# Side-chain swaps in a minibinder against a Trichonephila clavipes DUF1758 protein

The target is a DUF1758 domain-containing protein from Trichonephila clavipes.

Target sequence: MKSKTCLNQKKAIISSLTRLKNKTLQDINELDSTELKIRKNRFDVIGEELKTLFDNLFSLANDDEIEGYILEKQELLDTWEEMLILLERRVSHLNKTNKSTEVIHTRNSDSTEIKLPTLSLPTFSGVIDEWLTFSDLFQAAVTNNQNLTGAQKLQYLKGVLKGDAQKIVQSLPITDGNFQIAWDLLKERYFHKREILSSLMKNL

Starting binder sequence: SGEREALEAELERLKAELARLQAELKRLRGERNRIYFEEGLNNPEARRRSDAIAAEAVRTHDEFMRVLAEALRVRRRLQ

Structure prediction before any mutation:
Amino acid sequence: MKSKTCLNQKKAIISSLTRLKNKTLQDINELDSTELKIRKNRFDVIGEELKTLFDNLFSLANDDEIEGYILEKQELLDTWEEMLILLERRVSHLNKTNKSTEVIHTRNSDSTEIKLPTLSLPTFSGVIDEWLTFSDLFQAAVTNNQNLTGAQKLQYLKGVLKGDAQKIVQSLPITDGNFQIAWDLLKERYFHKREILSSLMKNL
Amino acid sequence: SGEREALEAELERLKAELARLQAELKRLRGERNRIYFEEGLNNPEARRRSDAIAAEAVRTHDEFMRVLAEALRVRRRLQ
């Protein structure tokens, strides 16, 4: 009875997080400092709602439900924290750019359709244990290649991601600025998730 | 109590299963690395084997997560 009300709240909060995440990923490079602050405050509200939601769900859950709620809470809070970090890094970037402003033309734009050589990299599907190896190989072959634009790097990245990992970056348009955003999202998801799992196992 | 002792035994069993699954994930990762460094993924047969191992790793990872959630549930009951 009360758990049906909590489940409806869960659906609404997840929808709000998903919409705000997708909007932010689409427009983050267009937001000024004031808009970034407002966006961050909206994520803060959702974060408090998530914490309260799962406190209520745990208090109402039977043994069969606990397993699912633990995993779901982890995933939702990881998503939420990743967005806050992304926003904070964007604020830091704007502060540096404002202080060091020089006239710089963009090299962008027509390159979103450039044909790229096929890379023979292993795919990454979100298996946490494989993150470090995938990350090292991708950086050596793609990220560190000074002949590639950010858009080209993102195109390569999207091409080798499968499953849950693919979903993390799926909505990002292929632009020069979005490669680092995509990379940071993956790193925050899989590097932090590995540390959390290690802590959970240590405390068993 | 008998219930506490049973829960403690189940937790130890689940911990052992987690260790086994982690070792399997490490073995699968090593096999994929060997294929990549020794054969290269331009070879279609090597790519098929790498993809098959990746699919097995996803299944093993999903089982690891399920067992971990069960272990955490049992530990909560011991508190």

All structures and binding effects described here are computed, and none has been measured.

## 1. L41->F

The predicted consequence of L41->F is essentially preserved binding. In the loop between the binder's two helices, L41 rests against target S120 and P122. Phenylalanine keeps P122, reaches target L137 and A141, and forms a backbone-to-backbone hydrogen bond with S120. However, binder F37 loses its contact with L137, and binder N42 its hydrogen bond to S120, so gains and losses may cancel. The starting design remains the reference.

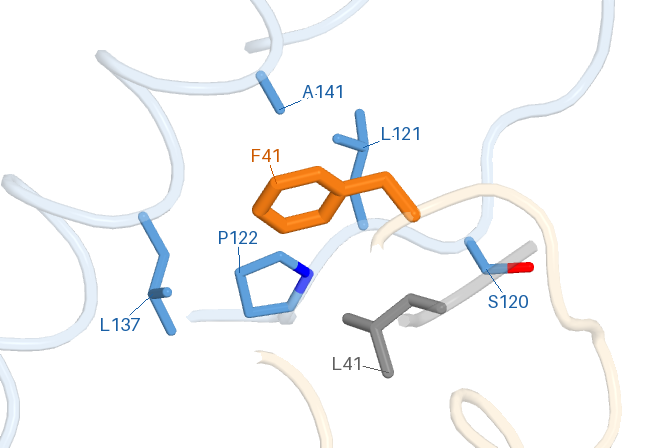
L41->F near target S120, P122, L137 and A141, with the old binder laid onto the new pose; the old side chain is gray, the new one orange and target residues blue. These views use one predicted model apiece and draw its polar contacts as dashes; the text goes by what most predictions agree on, which may be fewer bonds.

## 2. H61->Q

H61->Q is predicted to leave the binder holding the target much more tightly. On the second helix, H61 lies against target V127 and I128. Glutamine retains both contacts and adds hydrogen bonds to the backbone of G126 and I128. Its flexible, amide-tipped side chain probably reaches backbone groups that the rigid ring cannot. Elsewhere, binder R32 gains a hydrogen bond to target T123, and binder A57 settles against V127. This variant becomes the reference.

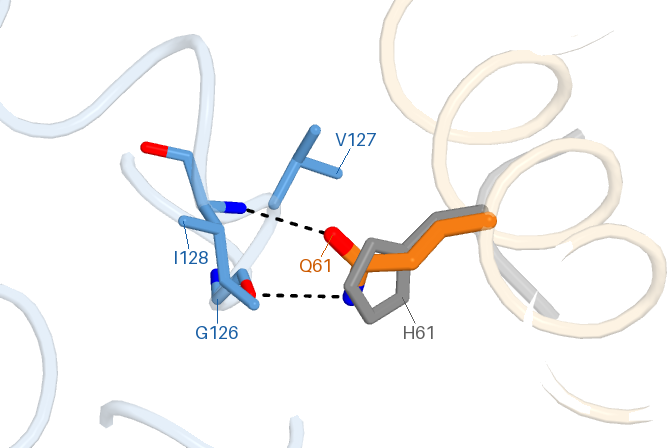
H61->Q beside target G126, V127 and I128.

## 3. S50->D

For the S50->D variant, modelled binding is stronger than that of the reference. S50, on the second helix, has no consistent partner on the target, and aspartate only grazes target P122. Farther along the helix, A69 replaces L72 against target E67. These small changes do not explain the gain. The swap is carried forward, so the reference now contains both Q61 and D50.

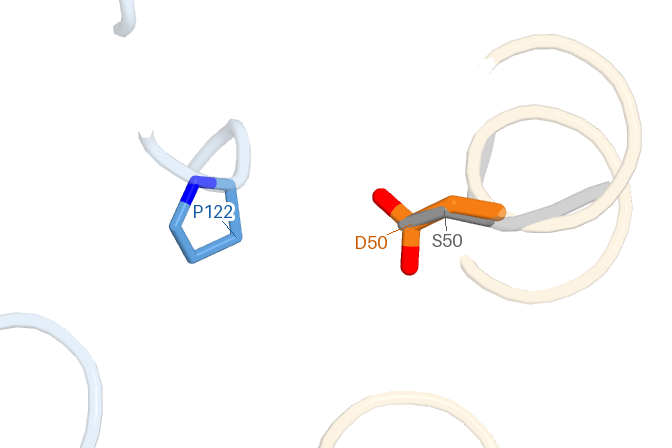
S50->D near target P122.

## 4. R29->S

R29->S seems to leave predicted affinity intact. From the first helix, R29 lies across target D129 and E130 and forms a salt bridge with D129. Serine gives this up and just brushes E130, while binder N42 gains a backbone hydrogen bond to target S120. The salt bridge appears dispensable, perhaps because water competes well for these charges. The reference keeps R29.

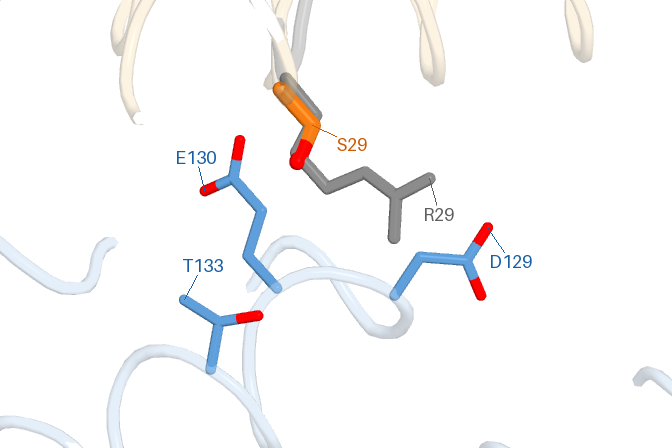
R29->S with target D129, E130 and T133.

## 5. R32->V

The computed consequence of R32->V is greatly weakened binding. One turn beyond R29, binder R32 hydrogen-bonds to target T123, including its backbone, and forms a salt bridge with E130. Valine, short and nonpolar, makes no lasting contact. Binder R29 also lets go of target D129, and binder L41 of S120.

New hydrogen bonds, from binder Y36 to the target's S120 backbone and from binder D50 to T123, do not compensate. Arginine's long reach and multiple donors probably anchor this region, and the reference retains it.

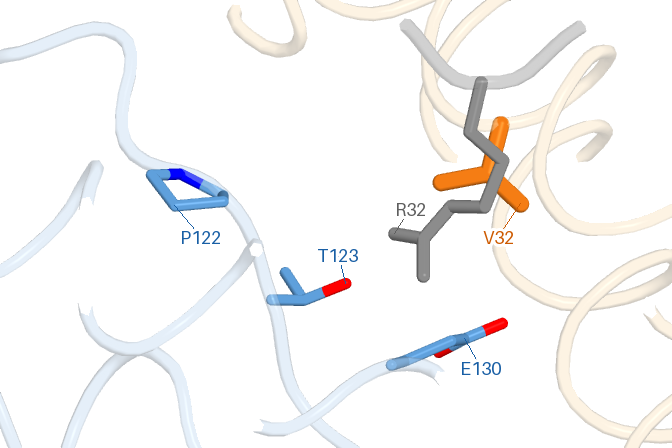
R32->V near target P122, T123 and E130.

## 6. D51->H

In the models, D51->H leaves the binder attached about as tightly as before. At this second-helix position, aspartate and histidine alike only skim target T123, which suggests that the negative charge matters little. Binder R47 loses its hydrogen bond to the backbone of target L121 at no evident cost. The reference is unchanged.

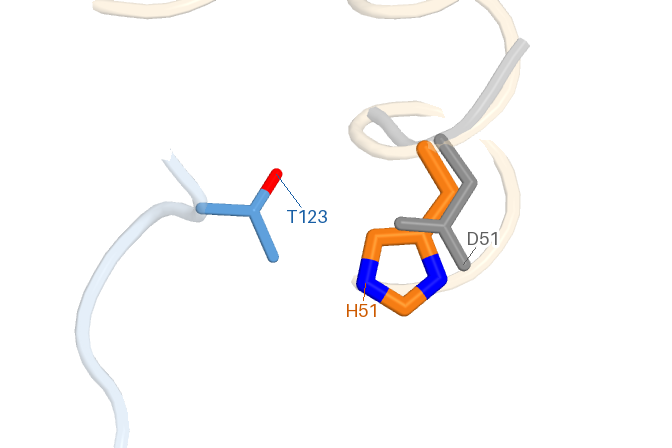
D51->H beside target T123.

## 7. R29->Q

The R29->Q variant has predicted binding on par with the reference. Glutamine stays against target E130 and exchanges the salt bridge with D129 for a hydrogen bond to T133. Binder A69 loses contact with target E67. Together with the serine result, this suggests that position 29 needs no positive charge, even beside two acidic residues. The reference still carries R29.

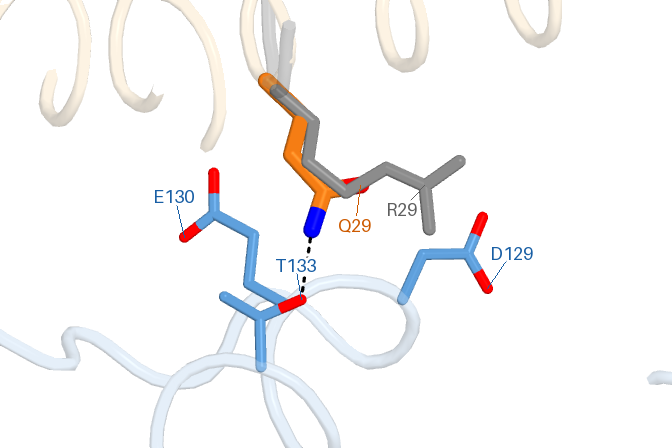
R29->Q with target D129, E130 and T133.

## 8. R76->G

R76->G appears to have little effect on computed affinity. Near the end of the second helix, R76 leans on target I66. Glycine has no side chain to keep that contact, so the interaction probably contributes little. Glycine also tends to destabilize helices, though that may matter less so close to the terminus. The swap is not kept.

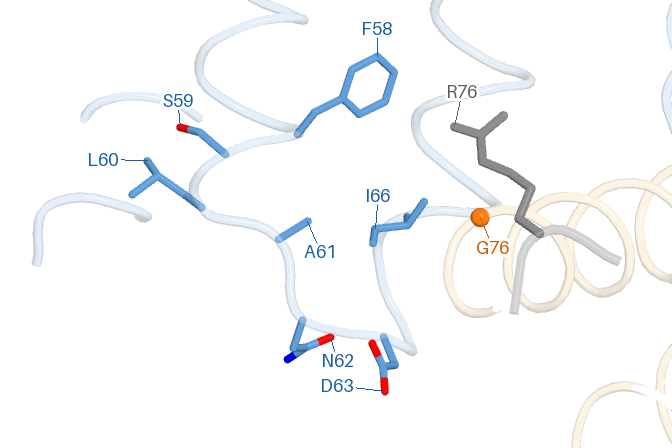
R76->G near target N62, D63 and I66.

## 9. F37->Y

The expected consequence of F37->Y is much the same binding. F37, on the first helix, sits against target L137 in a typical pairing of aromatic ring and aliphatic side chain. Tyrosine touches L137 only lightly, and its hydroxyl gains no hydrogen bond to the target. Snug contact here seems optional, possibly because binder Y36 also covers L137. The reference keeps phenylalanine.

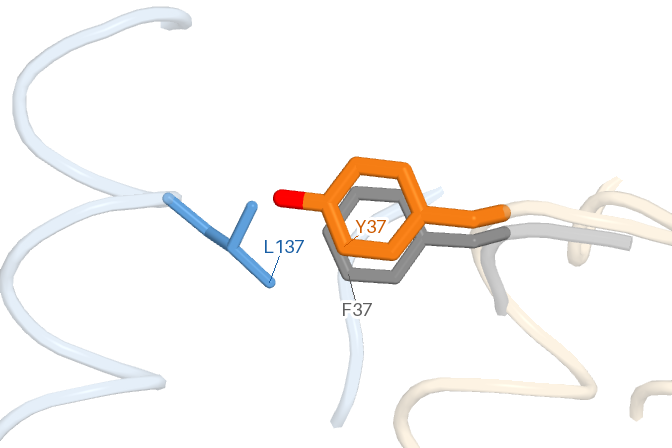
F37->Y beside target L137.

## 10. R75->K

R75->K is predicted to leave the binder gripping the target about as firmly. Late in the second helix, R75 lies along L204, the last residue of the target sequence. Lysine preserves that contact and adds a hydrogen bond to the backbone of target N203, without a clear benefit. Both side chains offer a flexible hydrocarbon stem and a positive tip, which may explain their equivalence. The reference stays as it is.

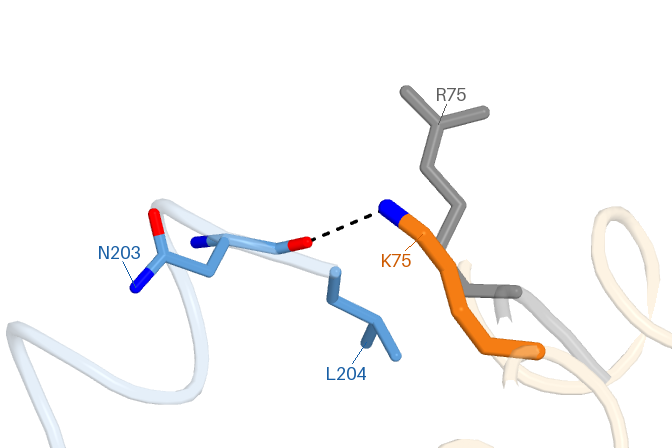
R75->K beside target N203 and L204.

## 11. R76->M

With R76->M, modelled binding is comparable to that of the reference. Methionine rests on target I66 as arginine does, and its nonpolar chain is a reasonable match for isoleucine. Yet arginine, methionine and glycine all fare alike, suggesting that neither charge nor packing counts for much at this end of the second helix. R76 remains in the reference.

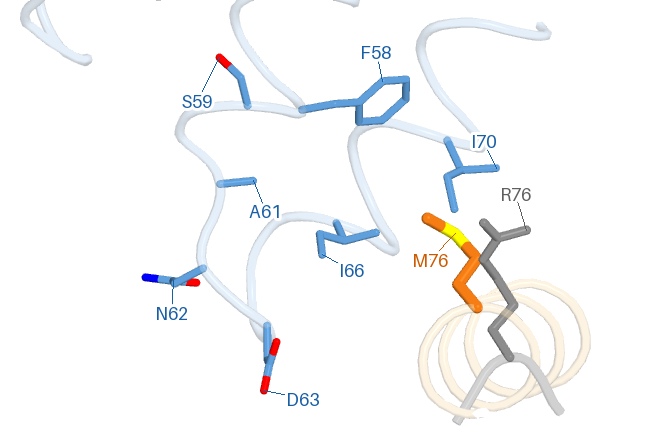
R76->M near target D63, I66 and I70.

## 12. L68->I

L68->I seems to maintain predicted affinity. On the second helix, L68 presses against L200 in the target's last helix. Isoleucine contacts both L200 and M201, while binder L72 slips off L200. Moving the branch point apparently redistributes hydrophobic contact without improving it overall. The reference keeps leucine.

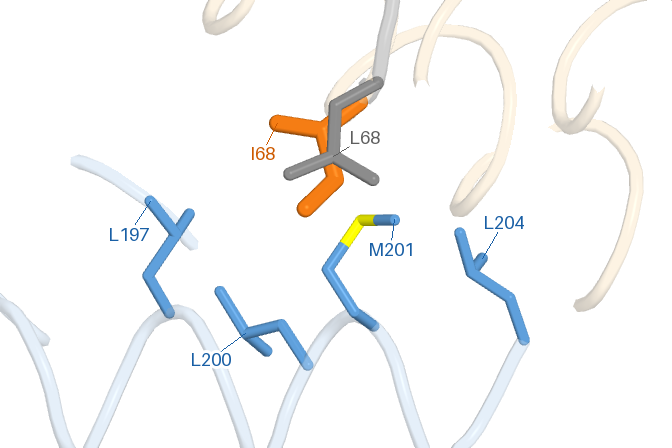
L68->I with target L197, L200, M201 and L204.

## 13. R75->Y

The predicted consequence of R75->Y is weakened binding. Tyrosine still meets target L204, as arginine does, although binder A69 loses contact with target E67. That same loss accompanies the neutral R29->Q, so the contacts do not account for the decline. Since lysine is tolerated, position 75 may prefer flexibility or positive charge to a bulky ring. The swap is dropped.

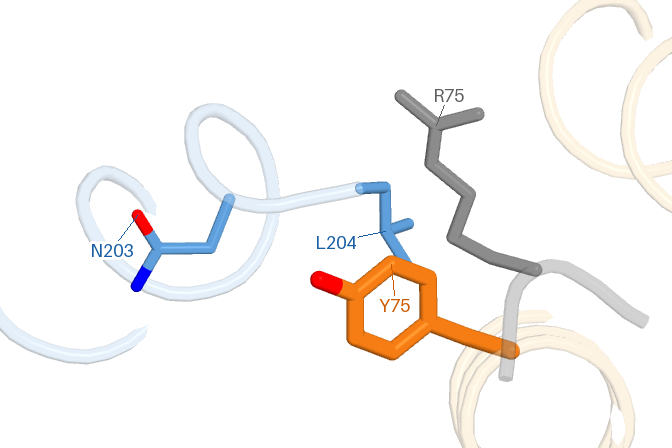
R75->Y beside target N203 and L204.

## 14. A57->K

According to the models, A57->K leaves the binder holding the target less tightly. A57, one turn before Q61 on the second helix, makes only light contact with target V127 and E130. Lysine lies against both and forms salt bridges with D129 and E130. Binder R32 also presses closer to E130, while binder L72 leaves target L200.

The added contacts give no obvious reason for a loss. Lysine may crowd an acidic patch that R29 and R32 already serve, or pay more to shed water than its salt bridges return. The reference retains alanine.

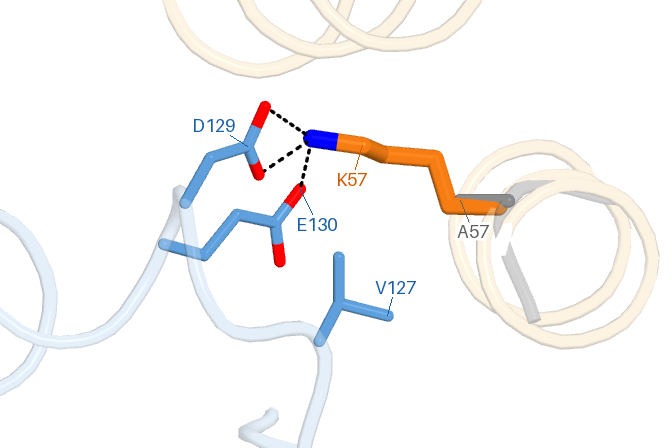
A57->K with target V127, D129 and E130.

## 15. D51->E

For D51->E, computed binding roughly matches that of the reference. Glutamate keeps the charge and lengthens the side chain, but loses even aspartate's faint contact with target T123. As with histidine, the result suggests that this second-helix position is peripheral to the interface. The reference keeps D51.

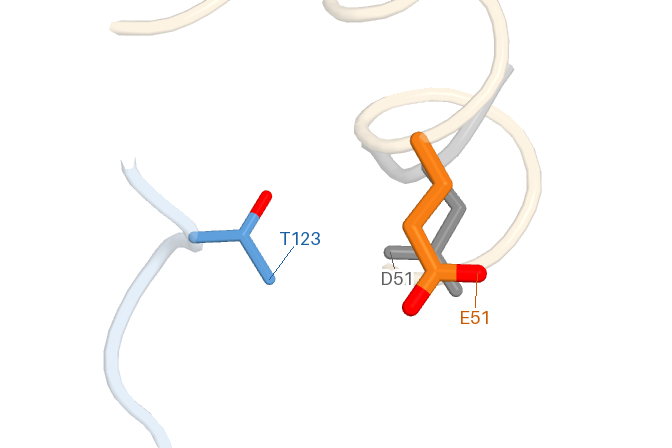
D51->E near target T123.

## 16. L68->E

L68->E appears to diminish predicted affinity sharply. Leucine at this second-helix position rests on target L200, but with glutamate the complex cannot be modelled reliably, so its contacts are unknown. A likely cause is the cost of burying a carboxylate among target L197, L200, M201 and L204, which fits the tolerance of nonpolar isoleucine. The swap is not adopted.

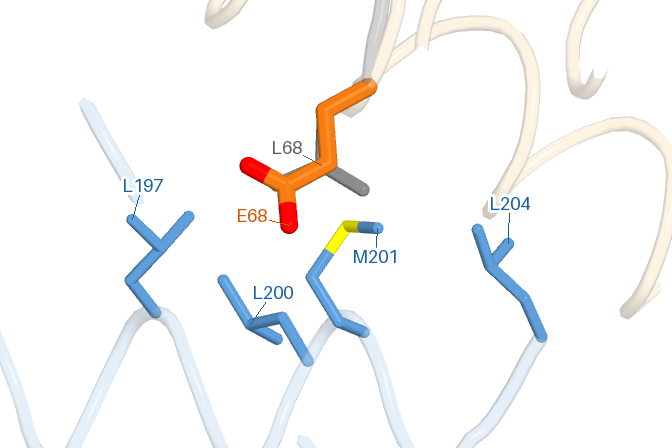
L68->E near target L197, L200, M201 and L204, with the variant laid onto the earlier design's pose.

## The resulting design and what the target favors

The best design carries S50->D + H61->Q. It is predicted to bind far better than the starting design, and its interface is modelled with confidence.

Final binder sequence: SGEREALEAELERLKAELARLQAELKRLRGERNRIYFEEGLNNPEARRRDDAIAAEAVRTQDEFMRVLAEALRVRRRLQ

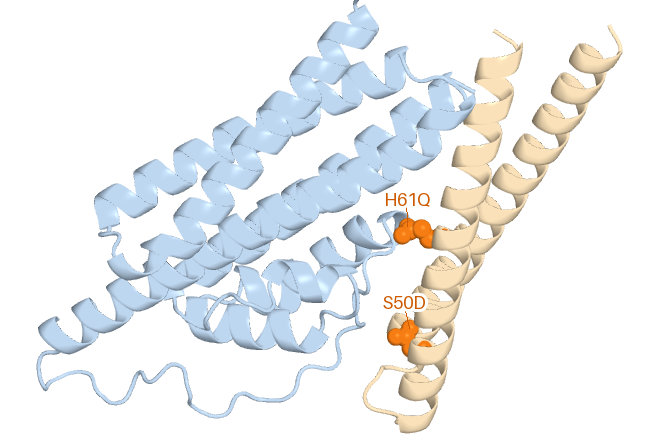
The whole final complex, with the target pale blue, the binder pale orange and the side chains that differ from the start as orange spheres.

The predictions favor hydrogen bonds to the target's backbone between T123 and I128. Binder position 32 does best with arginine, which reaches both T123 and E130, and position 61 with glutamine, which bonds to G126 and I128. Aspartate is preferred to serine at position 50, for reasons the contacts leave open.

The models also favor a hydrophobic face against target L197, L200, M201 and L204, with leucine or isoleucine at binder position 68. Binder L18, F64, M65, A71 and L72 share that face, though they are untested individually. Binder position 75 suits arginine or lysine, while 29, 37, 41, 51 and 76 accept the alternatives tried without clear gain.

The swaps predicted to cost most are valine at 32 and glutamate at 68, so avoid stripping out that polar anchor or putting charge into the hydrophobic face. Tyrosine at 75 and lysine at 57 are also disfavored, the latter despite its extra salt bridges.